# Substitutions in a minibinder directed at a roundworm galectin

The target is a galectin from the Ascaridoidea roundworms, and the sequence used here may be a single domain of the protein. The site is a set of β-strands and adjoining loops that mixes histidines with hydrophobic, polar and charged side chains.

Target sequence: MPVTFEHERYNLSVPFTSSMHGLQDGQRVRIVGLPNADASHFTVNLRRGDNINFHFNPRFNQGCVVMNNREYGEWQAEEYINSVPFTPGKLFTLDLVCCCGSIEIHVDGHAVGKFAIRGDLNNVDGVEVEGDVHVHSLHYNI

Starting binder, a helical protein of 76 residues: MEIVKKIAKKMSEKDLDEFFVALLRLEAKLLGPSPSGKSLEEKIEIQQKSFKSRSMEKQRVYLVALVEQTIIWAKQ

Predicted complex (target, then binder):
Amino acid sequence: MPVTFEHERYNLSVPFTSSMHGLQDGQRVRIVGLPNADASHFTVNLRRGDNINFHFNPRFNQGCVVMNNREYGEWQAEEYINSVPFTPGKLFTLDLVCCCGSIEIHVDGHAVGKFAIRGDLNNVDGVEVEGDVHVHSLHYNI
Amino acid sequence: MEIVKKIAKKMSEKDLDEFFVALLRLEAKLLGPSPSGKSLEEKIEIQQKSFKSRSMEKQRVYLVALVEQTIIWAKQ
Repeated sequence: MPVTFEHERYNLSVPFTSSMHGLQDGQRVRIVGLPNADASHFTVNLRRGDNINFHFNPRFNQGCVVMNNREYGEWQAEEYINSVPFTPGKLFTLDLVCCCGSIEIHVDGHAVGKFAIRGDLNNVDGVEVEGDVHVHSLHYNI
Repeated sequence: MEIVKKIAKKMSEKDLDEFFVALLRLEAKLLGPSPSGKSLEEKIEIQQKSFKSRSMEKQRVYLVALVEQTIIWAKQ
């Protein structure tokens, strides 16, 4: 059965932030996106005000994905996926799945990584997208 | 996908628009119903306006990418 979402957004200019009201176990943020043909990097952040509870930064120019969180103006310890599961010029479906204190990262239905959340996802108030990517659609549950 | 790229190059602006709408309808069938309070026709209208605001060259690139992603969804 398809995943059911409560919210759907389109026609969003990058960069943008879309408001949300937390992310519970079993819920996800889905982004269908298209990295620019000459993309160097893009970023998806799950924010709580000025804090970033989950930072997801595919870097085509460096061949990795950087993940982190930012608390009170300070970046914490970086974690990596040692490949980029996205292709410039090809659409992707990215799912950021909240599960048992972690974000599981799925691209086109395949698990590619995991990030143990160091804070709380229940009070995430925004999903932010920046960089060299076009967003076809954004879906999320509240 | 080279055949799809060749076809897209020959499409008029009207053809590109109609093809995009058809792909959006197929997307809805493959991925399931839209969220409560928003009809498929509302989604199509919003996406169509965004698509048409691009240059024809960018429309062609986007269509080819969307066909490829649609095939991926259909295999799942």

At the start, binder helix 3 lies against target Glu8, Tyr10 and Asn11, while helix 4 covers the surface around target Leu91, Thr93, His134 and His136. Helix 2 also reaches target His136, and the loop after it meets the target's N-terminal segment. All structures and effects on binding described here are computed predictions, not laboratory measurements. Each mutant is made from the working design, the best so far, and compared with it.

## Pro35Asn

Asparagine replaces binder Pro35, a loop residue that rests against target Phe5, Glu6, His7 and Glu8. The substitution is predicted to be beneficial and enters the working design.

Asn35 packs against target Thr4 and forms a backbone-to-backbone hydrogen bond with Phe5, although binder Tyr62 loses contact with target Leu91. Unlike proline, asparagine has a backbone NH and no constraining ring, which probably helps the loop pair with the target's main chain.

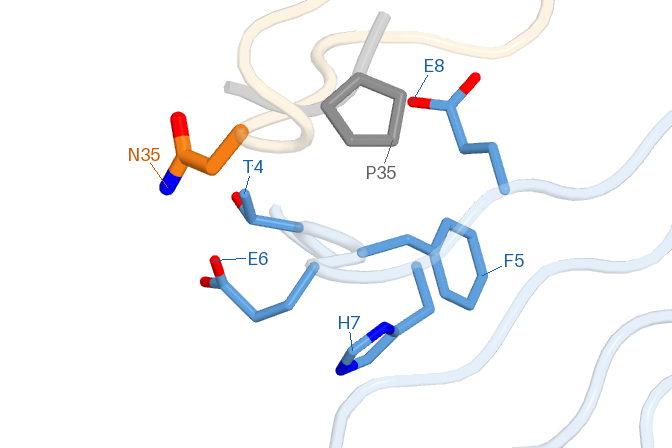
Pro35Asn beside target Thr4, Phe5, Glu6, His7 and Glu8, with the old side chain gray, the new one orange and target residues blue. Throughout, dashed lines are the polar contacts of just the one model drawn; the text goes by what most predictions agree on, which may be fewer bonds.

## Ser36His

The next loop residue, Ser36, touches target Glu8 and hydrogen-bonds to it. With histidine here, the mutant is a poorer predicted binder, so serine stays.

His36 lies against target Glu6 instead. At target His136, binder Gln47 gains a hydrogen bond to the backbone, but binder Tyr62 loses its packing. A small hydroxyl seems better placed than a ring to meet the Glu8 carboxylate.

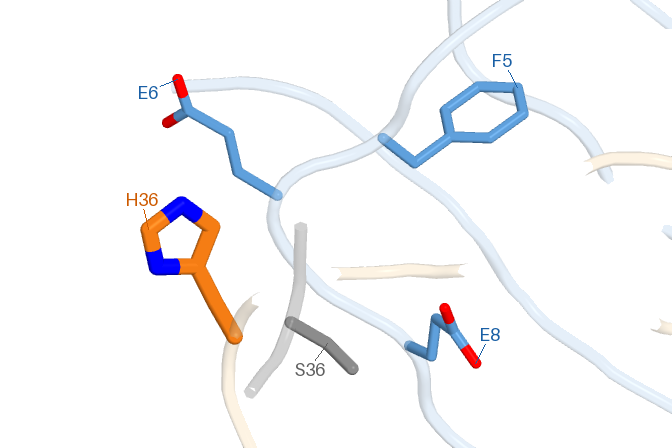
Ser36His with target Phe5, Glu6 and Glu8.

## Arg54Met

Binder Arg54, in the loop after helix 3, hydrogen-bonds to target His134. Changing it to methionine is predicted to be neutral, and arginine is retained. Met54 only grazes His134, which suggests that the hydrogen bond contributes little.

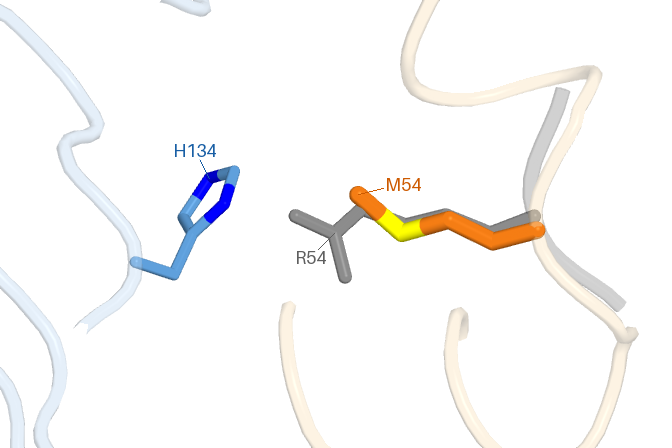
Arg54Met next to target His134.

## Gln69Arg

In binder helix 4, Gln69 packs against target Leu91 and Phe92 and hydrogen-bonds to Thr93 and Asp108. Arginine in its place is predicted to be strongly deleterious and is discarded.

The mutant cannot be placed reliably on the target, so its contacts are unknown. Plausibly, a long, charged side chain that only donates hydrogen bonds cannot reproduce the fit of the shorter amide.

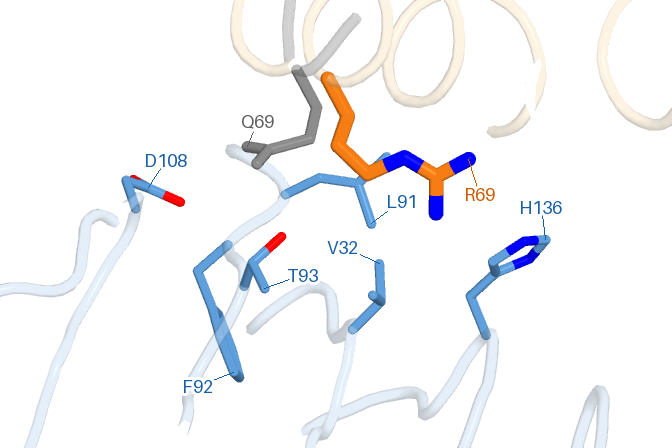
Gln69Arg among target Val32, Leu91, Phe92, Thr93, Asp108 and His136.

## Leu31Val

Valine replaces Leu31 of binder helix 2, which only brushes target Arg30. The result is a poorer predicted binder, and leucine stays. Val31 makes the same marginal contact, so the interface offers no explanation. One possibility is that β-branched valine suits the helix less well.

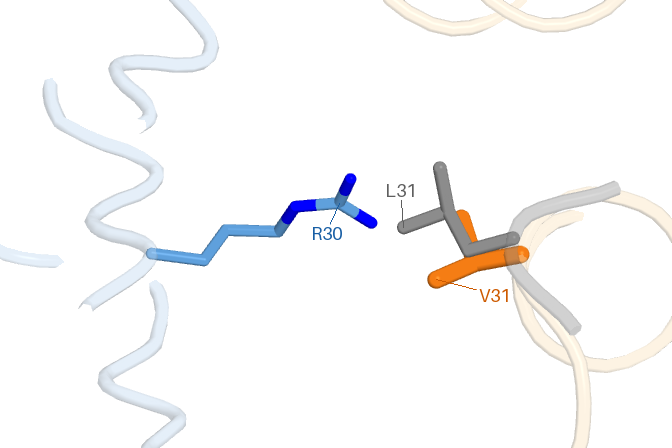
Leu31Val near target Arg30.

## Ser50Gly

Ser50 in binder helix 3 sits against target Asn11 and hydrogen-bonds to it. Reducing it to glycine is predicted to be beneficial, and this mutant becomes the working design.

Gly50 has hardly any contact with Asn11, and no new interaction accounts for the gain. Room for a close approach may be worth more here than the hydrogen bond.

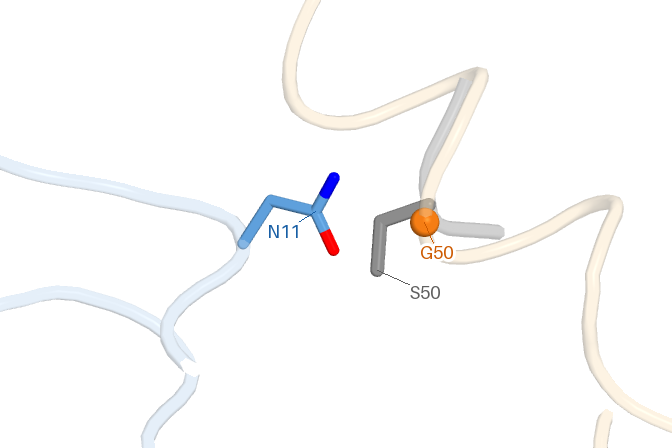
Ser50Gly opposite target Asn11.

## Lys58Tyr

Binder Lys58, in helix 4, has no persistent contact with the target. The tyrosine mutant is a better predicted binder and is carried forward.

Tyr58 lightly touches target Leu34 and His134. At target Glu8, binder Ser36 gains a hydrogen bond while binder Ser34 loses its packing. The ring may shield the edge of the interface, though such faint contacts are weak evidence.

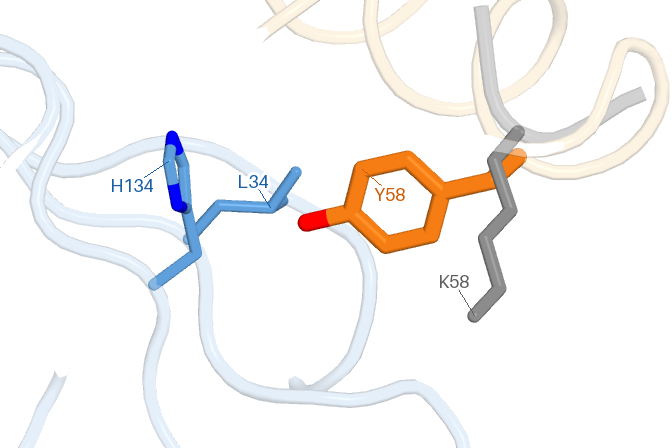
Lys58Tyr with target Leu34 and His134.

## Ala65Lys

The methyl group of Ala65 in binder helix 4 rests on target Leu91. Lysine at this position is predicted to be strongly deleterious, and alanine remains.

Lys65 reaches target Leu34, Gly89 and Leu91 and hydrogen-bonds to the Gly89 backbone. However, the bonds from binder Ser36 to target Glu8 and from binder Arg54 to target His134 disappear. A long, charged side chain in this hydrophobic spot probably shifts the whole binder, so extra local contacts need not mean a better fit.

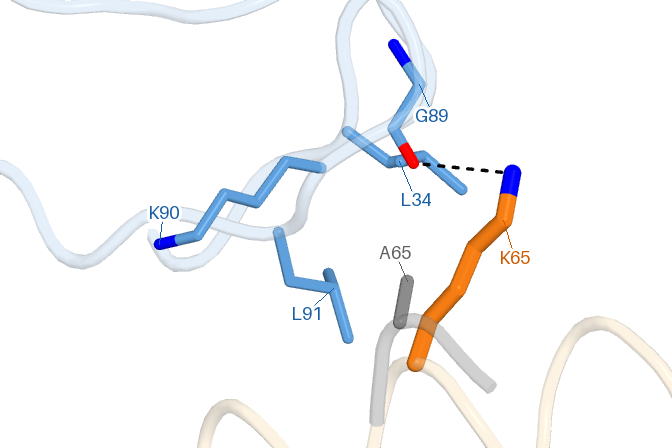
Ala65Lys beside target Leu34, Gly89, Lys90 and Leu91.

## Glu27His

Histidine replaces Glu27 of binder helix 2, a hydrogen-bond partner of target His136. This mutant is a far poorer predicted binder and is dropped.

No dependable arrangement of the complex emerges. A carboxylate is a good acceptor for a histidine NH, and an imidazole presumably lacks the charge or geometry to stand in for it.

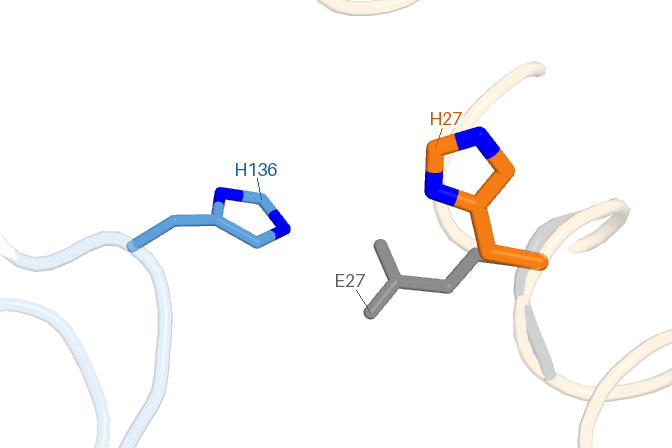
Glu27His near target His136, with the mutant superimposed on the working design's pose.

## Lys52Arg

Lys52 in binder helix 3 makes no lasting contact with the target. Exchanging it for arginine is predicted to be neutral, leaving the working design unchanged. Arg52 keeps the charge and likewise finds no partner, which may explain the result, although binder Tyr62 loses its packing against target His136.

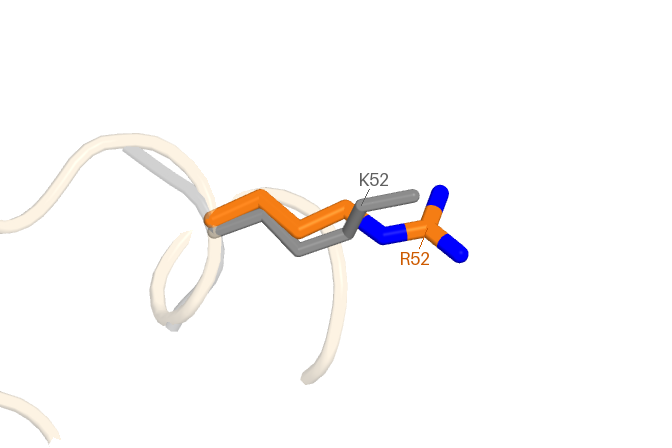
Lys52Arg, with no target residue close enough to draw.

## Lys29Glu

This substitution reverses the charge of Lys29, a residue of binder helix 2 without a steady target partner. The mutant is an about equally good predicted binder and is not adopted. Glu29 does not engage the target either, so charge here appears to matter little.

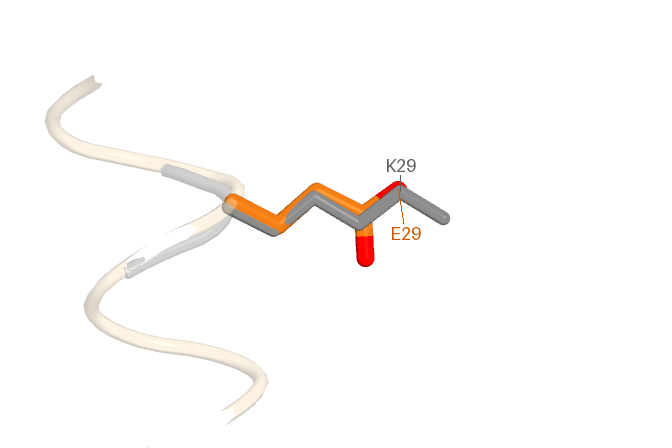
Lys29Glu, with no target residue within drawing range.

## Lys38Met

Methionine replaces binder Lys38, a loop residue that just reaches target Glu8. The change is predicted to be beneficial and joins the working design.

Met38 packs against both Glu8 and Tyr10 of the target, while binder Lys43 gives up its packing on Glu8. A flexible, nonpolar side chain probably covers the aromatic ring and the glutamate's methylene groups better than lysine does.

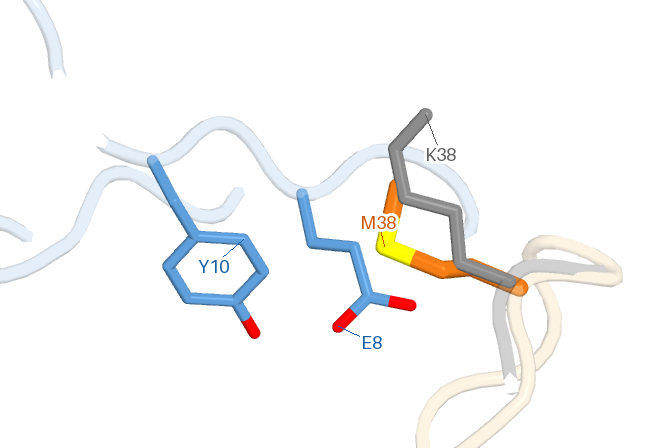
Lys38Met with target Glu8 and Tyr10.

## Gln69Tyr

Binder Gln69, still touching target Leu91 and Phe92 and bonded to Thr93 and Asp108, now becomes tyrosine. The mutant is a much poorer predicted binder, so glutamine stays.

Tyr69 meets target Val32 and Leu91 and keeps the bond to Thr93, but not the one to Asp108. Binder Trp73 loses its hold on Val32 and Thr93, and binder Ile72 leaves Asp108. The large ring seems to displace its own neighbors.

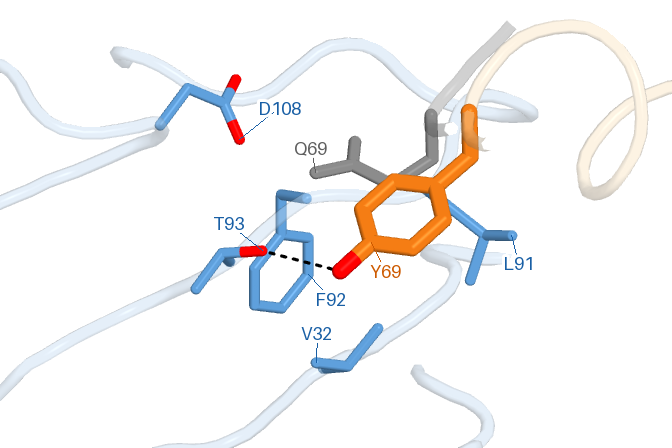
Gln69Tyr among target Val32, Leu91, Phe92, Thr93 and Asp108.

## Gln69His

Histidine replaces the same glutamine, the binder's bridge between target Thr93 and Asp108. This substitution is predicted to be neutral and is not carried forward.

His69 preserves the packing against target Leu91 and Phe92 and the bond to Thr93, and adds a bond to the Leu91 backbone. Binder Ala65 gains contact with target Leu34, while binder positions 69, 72 and 76 all lose target Asp108. These changes apparently balance, perhaps because histidine is closer than arginine or tyrosine to glutamine's reach.

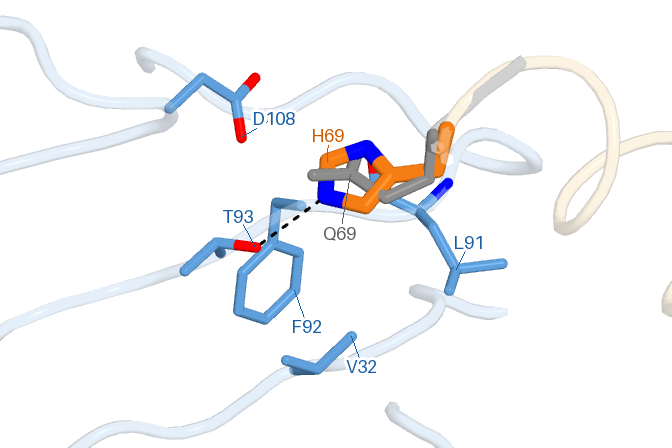
Gln69His with target Val32, Leu91, Phe92, Thr93 and Asp108.

## Gly50Val

Binder Gly50 scarcely contacts target Asn11. Introducing valine is predicted to be deleterious, and glycine is kept.

Val50 packs against Asn11, and binder Lys43 regains contact with target Glu8. Both serine and valine touch Asn11 more than glycine does and both fare worse, suggesting that a side chain here hinders the seating of helix 3.

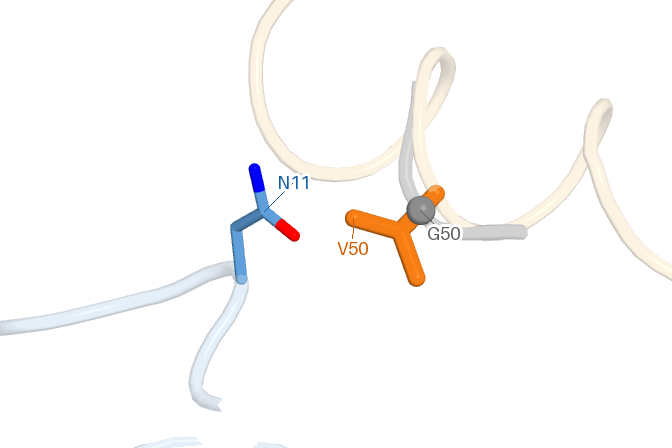
Gly50Val opposite target Asn11.

## Gln47Trp

Gln47 in binder helix 3 lies against target Tyr10 and hydrogen-bonds to the backbone of target His136. Tryptophan here gives a far poorer predicted binder, which is set aside.

Trp47 contacts target Tyr10, Asn11 and His136, bonding to both the backbone and ring of His136, and binder Lys43 gains a bond to Tyr10. Yet binder Ser36 loses its bond to target Glu8, and binder Gln69 and Ile72 lose their packing on target Phe92 and Asp108, respectively. The indole probably acts as a wedge that loosens distant contacts.

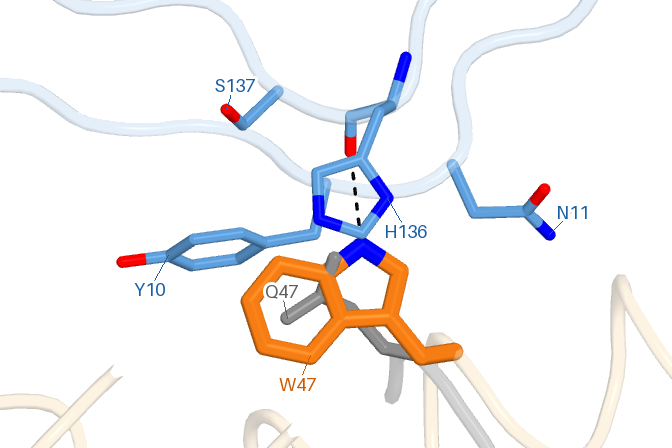
Gln47Trp beside target Tyr10, Asn11, His136 and Ser137.

## Leu24Tyr

Tyrosine replaces Leu24 of binder helix 2, which only skims target His136. The substitution is predicted to be strongly deleterious, and leucine is retained.

Binder Tyr24 and Glu27 now pack against His136, and binder Ala65 against target Leu34. Meanwhile binder Gln69 loses target Phe92 and its bonds to Thr93 and Asp108. Added bulk beside His136 may tilt helix 4 away from these partners.

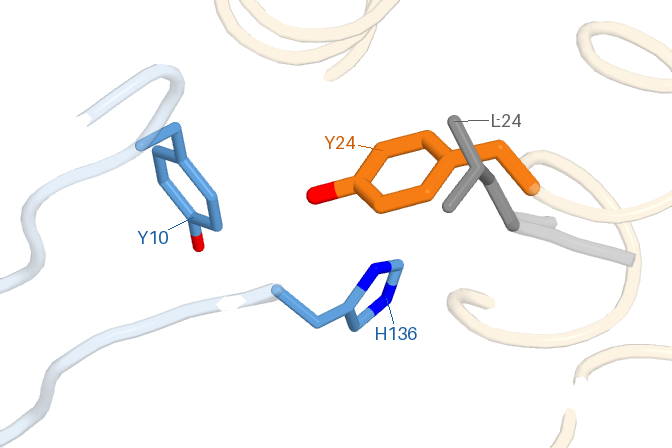
Leu24Tyr near target Tyr10 and His136.

## Pro35Asn, Lys38Met, Ser50Gly and Lys58Tyr together

The best design carries these four substitutions. It is a far better predicted binder than the starting protein, and its interface is modelled with confidence.

Final sequence: MEIVKKIAKKMSEKDLDEFFVALLRLEAKLLGPSNSGMSLEEKIEIQQKGFKSRSMEYQRVYLVALVEQTIIWAKQ

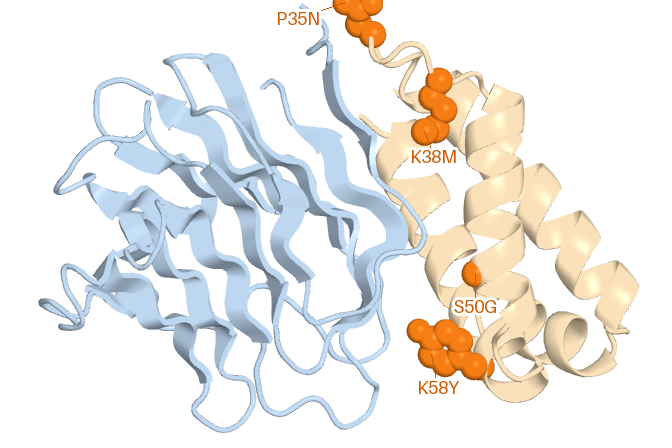
The final complex, with the target pale blue, the binder pale orange and the side chains that differ from the start as orange spheres.

## What the target asks of a binder

The predictions favor closely fitted polar groups at two binder positions: a carboxylate at 27 for target His136, and glutamine at 69 for target Thr93 and Asp108, with histidine a tolerated alternative at 69. Binder Gln47 bonds to the His136 backbone, and small Ala65 fits over target Leu91.

Other binder residues complete the modelled interface, though no mutant tests them. Tyr62 bonds to target His134 and His136, Leu66 covers Leu91, Glu68 forms a salt bridge with Lys90, Trp73 meets Val32 and Thr93, and Ile72 and Gln76 engage Asp108.

Along the target's N-terminal segment, the favored binder has a backbone at 35 that can pair with target Phe5, a small hydroxyl at 36 for Glu8, a flexible nonpolar side chain at 38 for Tyr10, and glycine at 50 opposite Asn11. At the margins, tyrosine is preferred to lysine at 58 and leucine to valine at 31, for less certain reasons.

Above all, the predictions disfavor long or bulky replacements at binder positions 24, 47, 65 and 69, where contacts gained locally tend to come at the expense of others across the interface.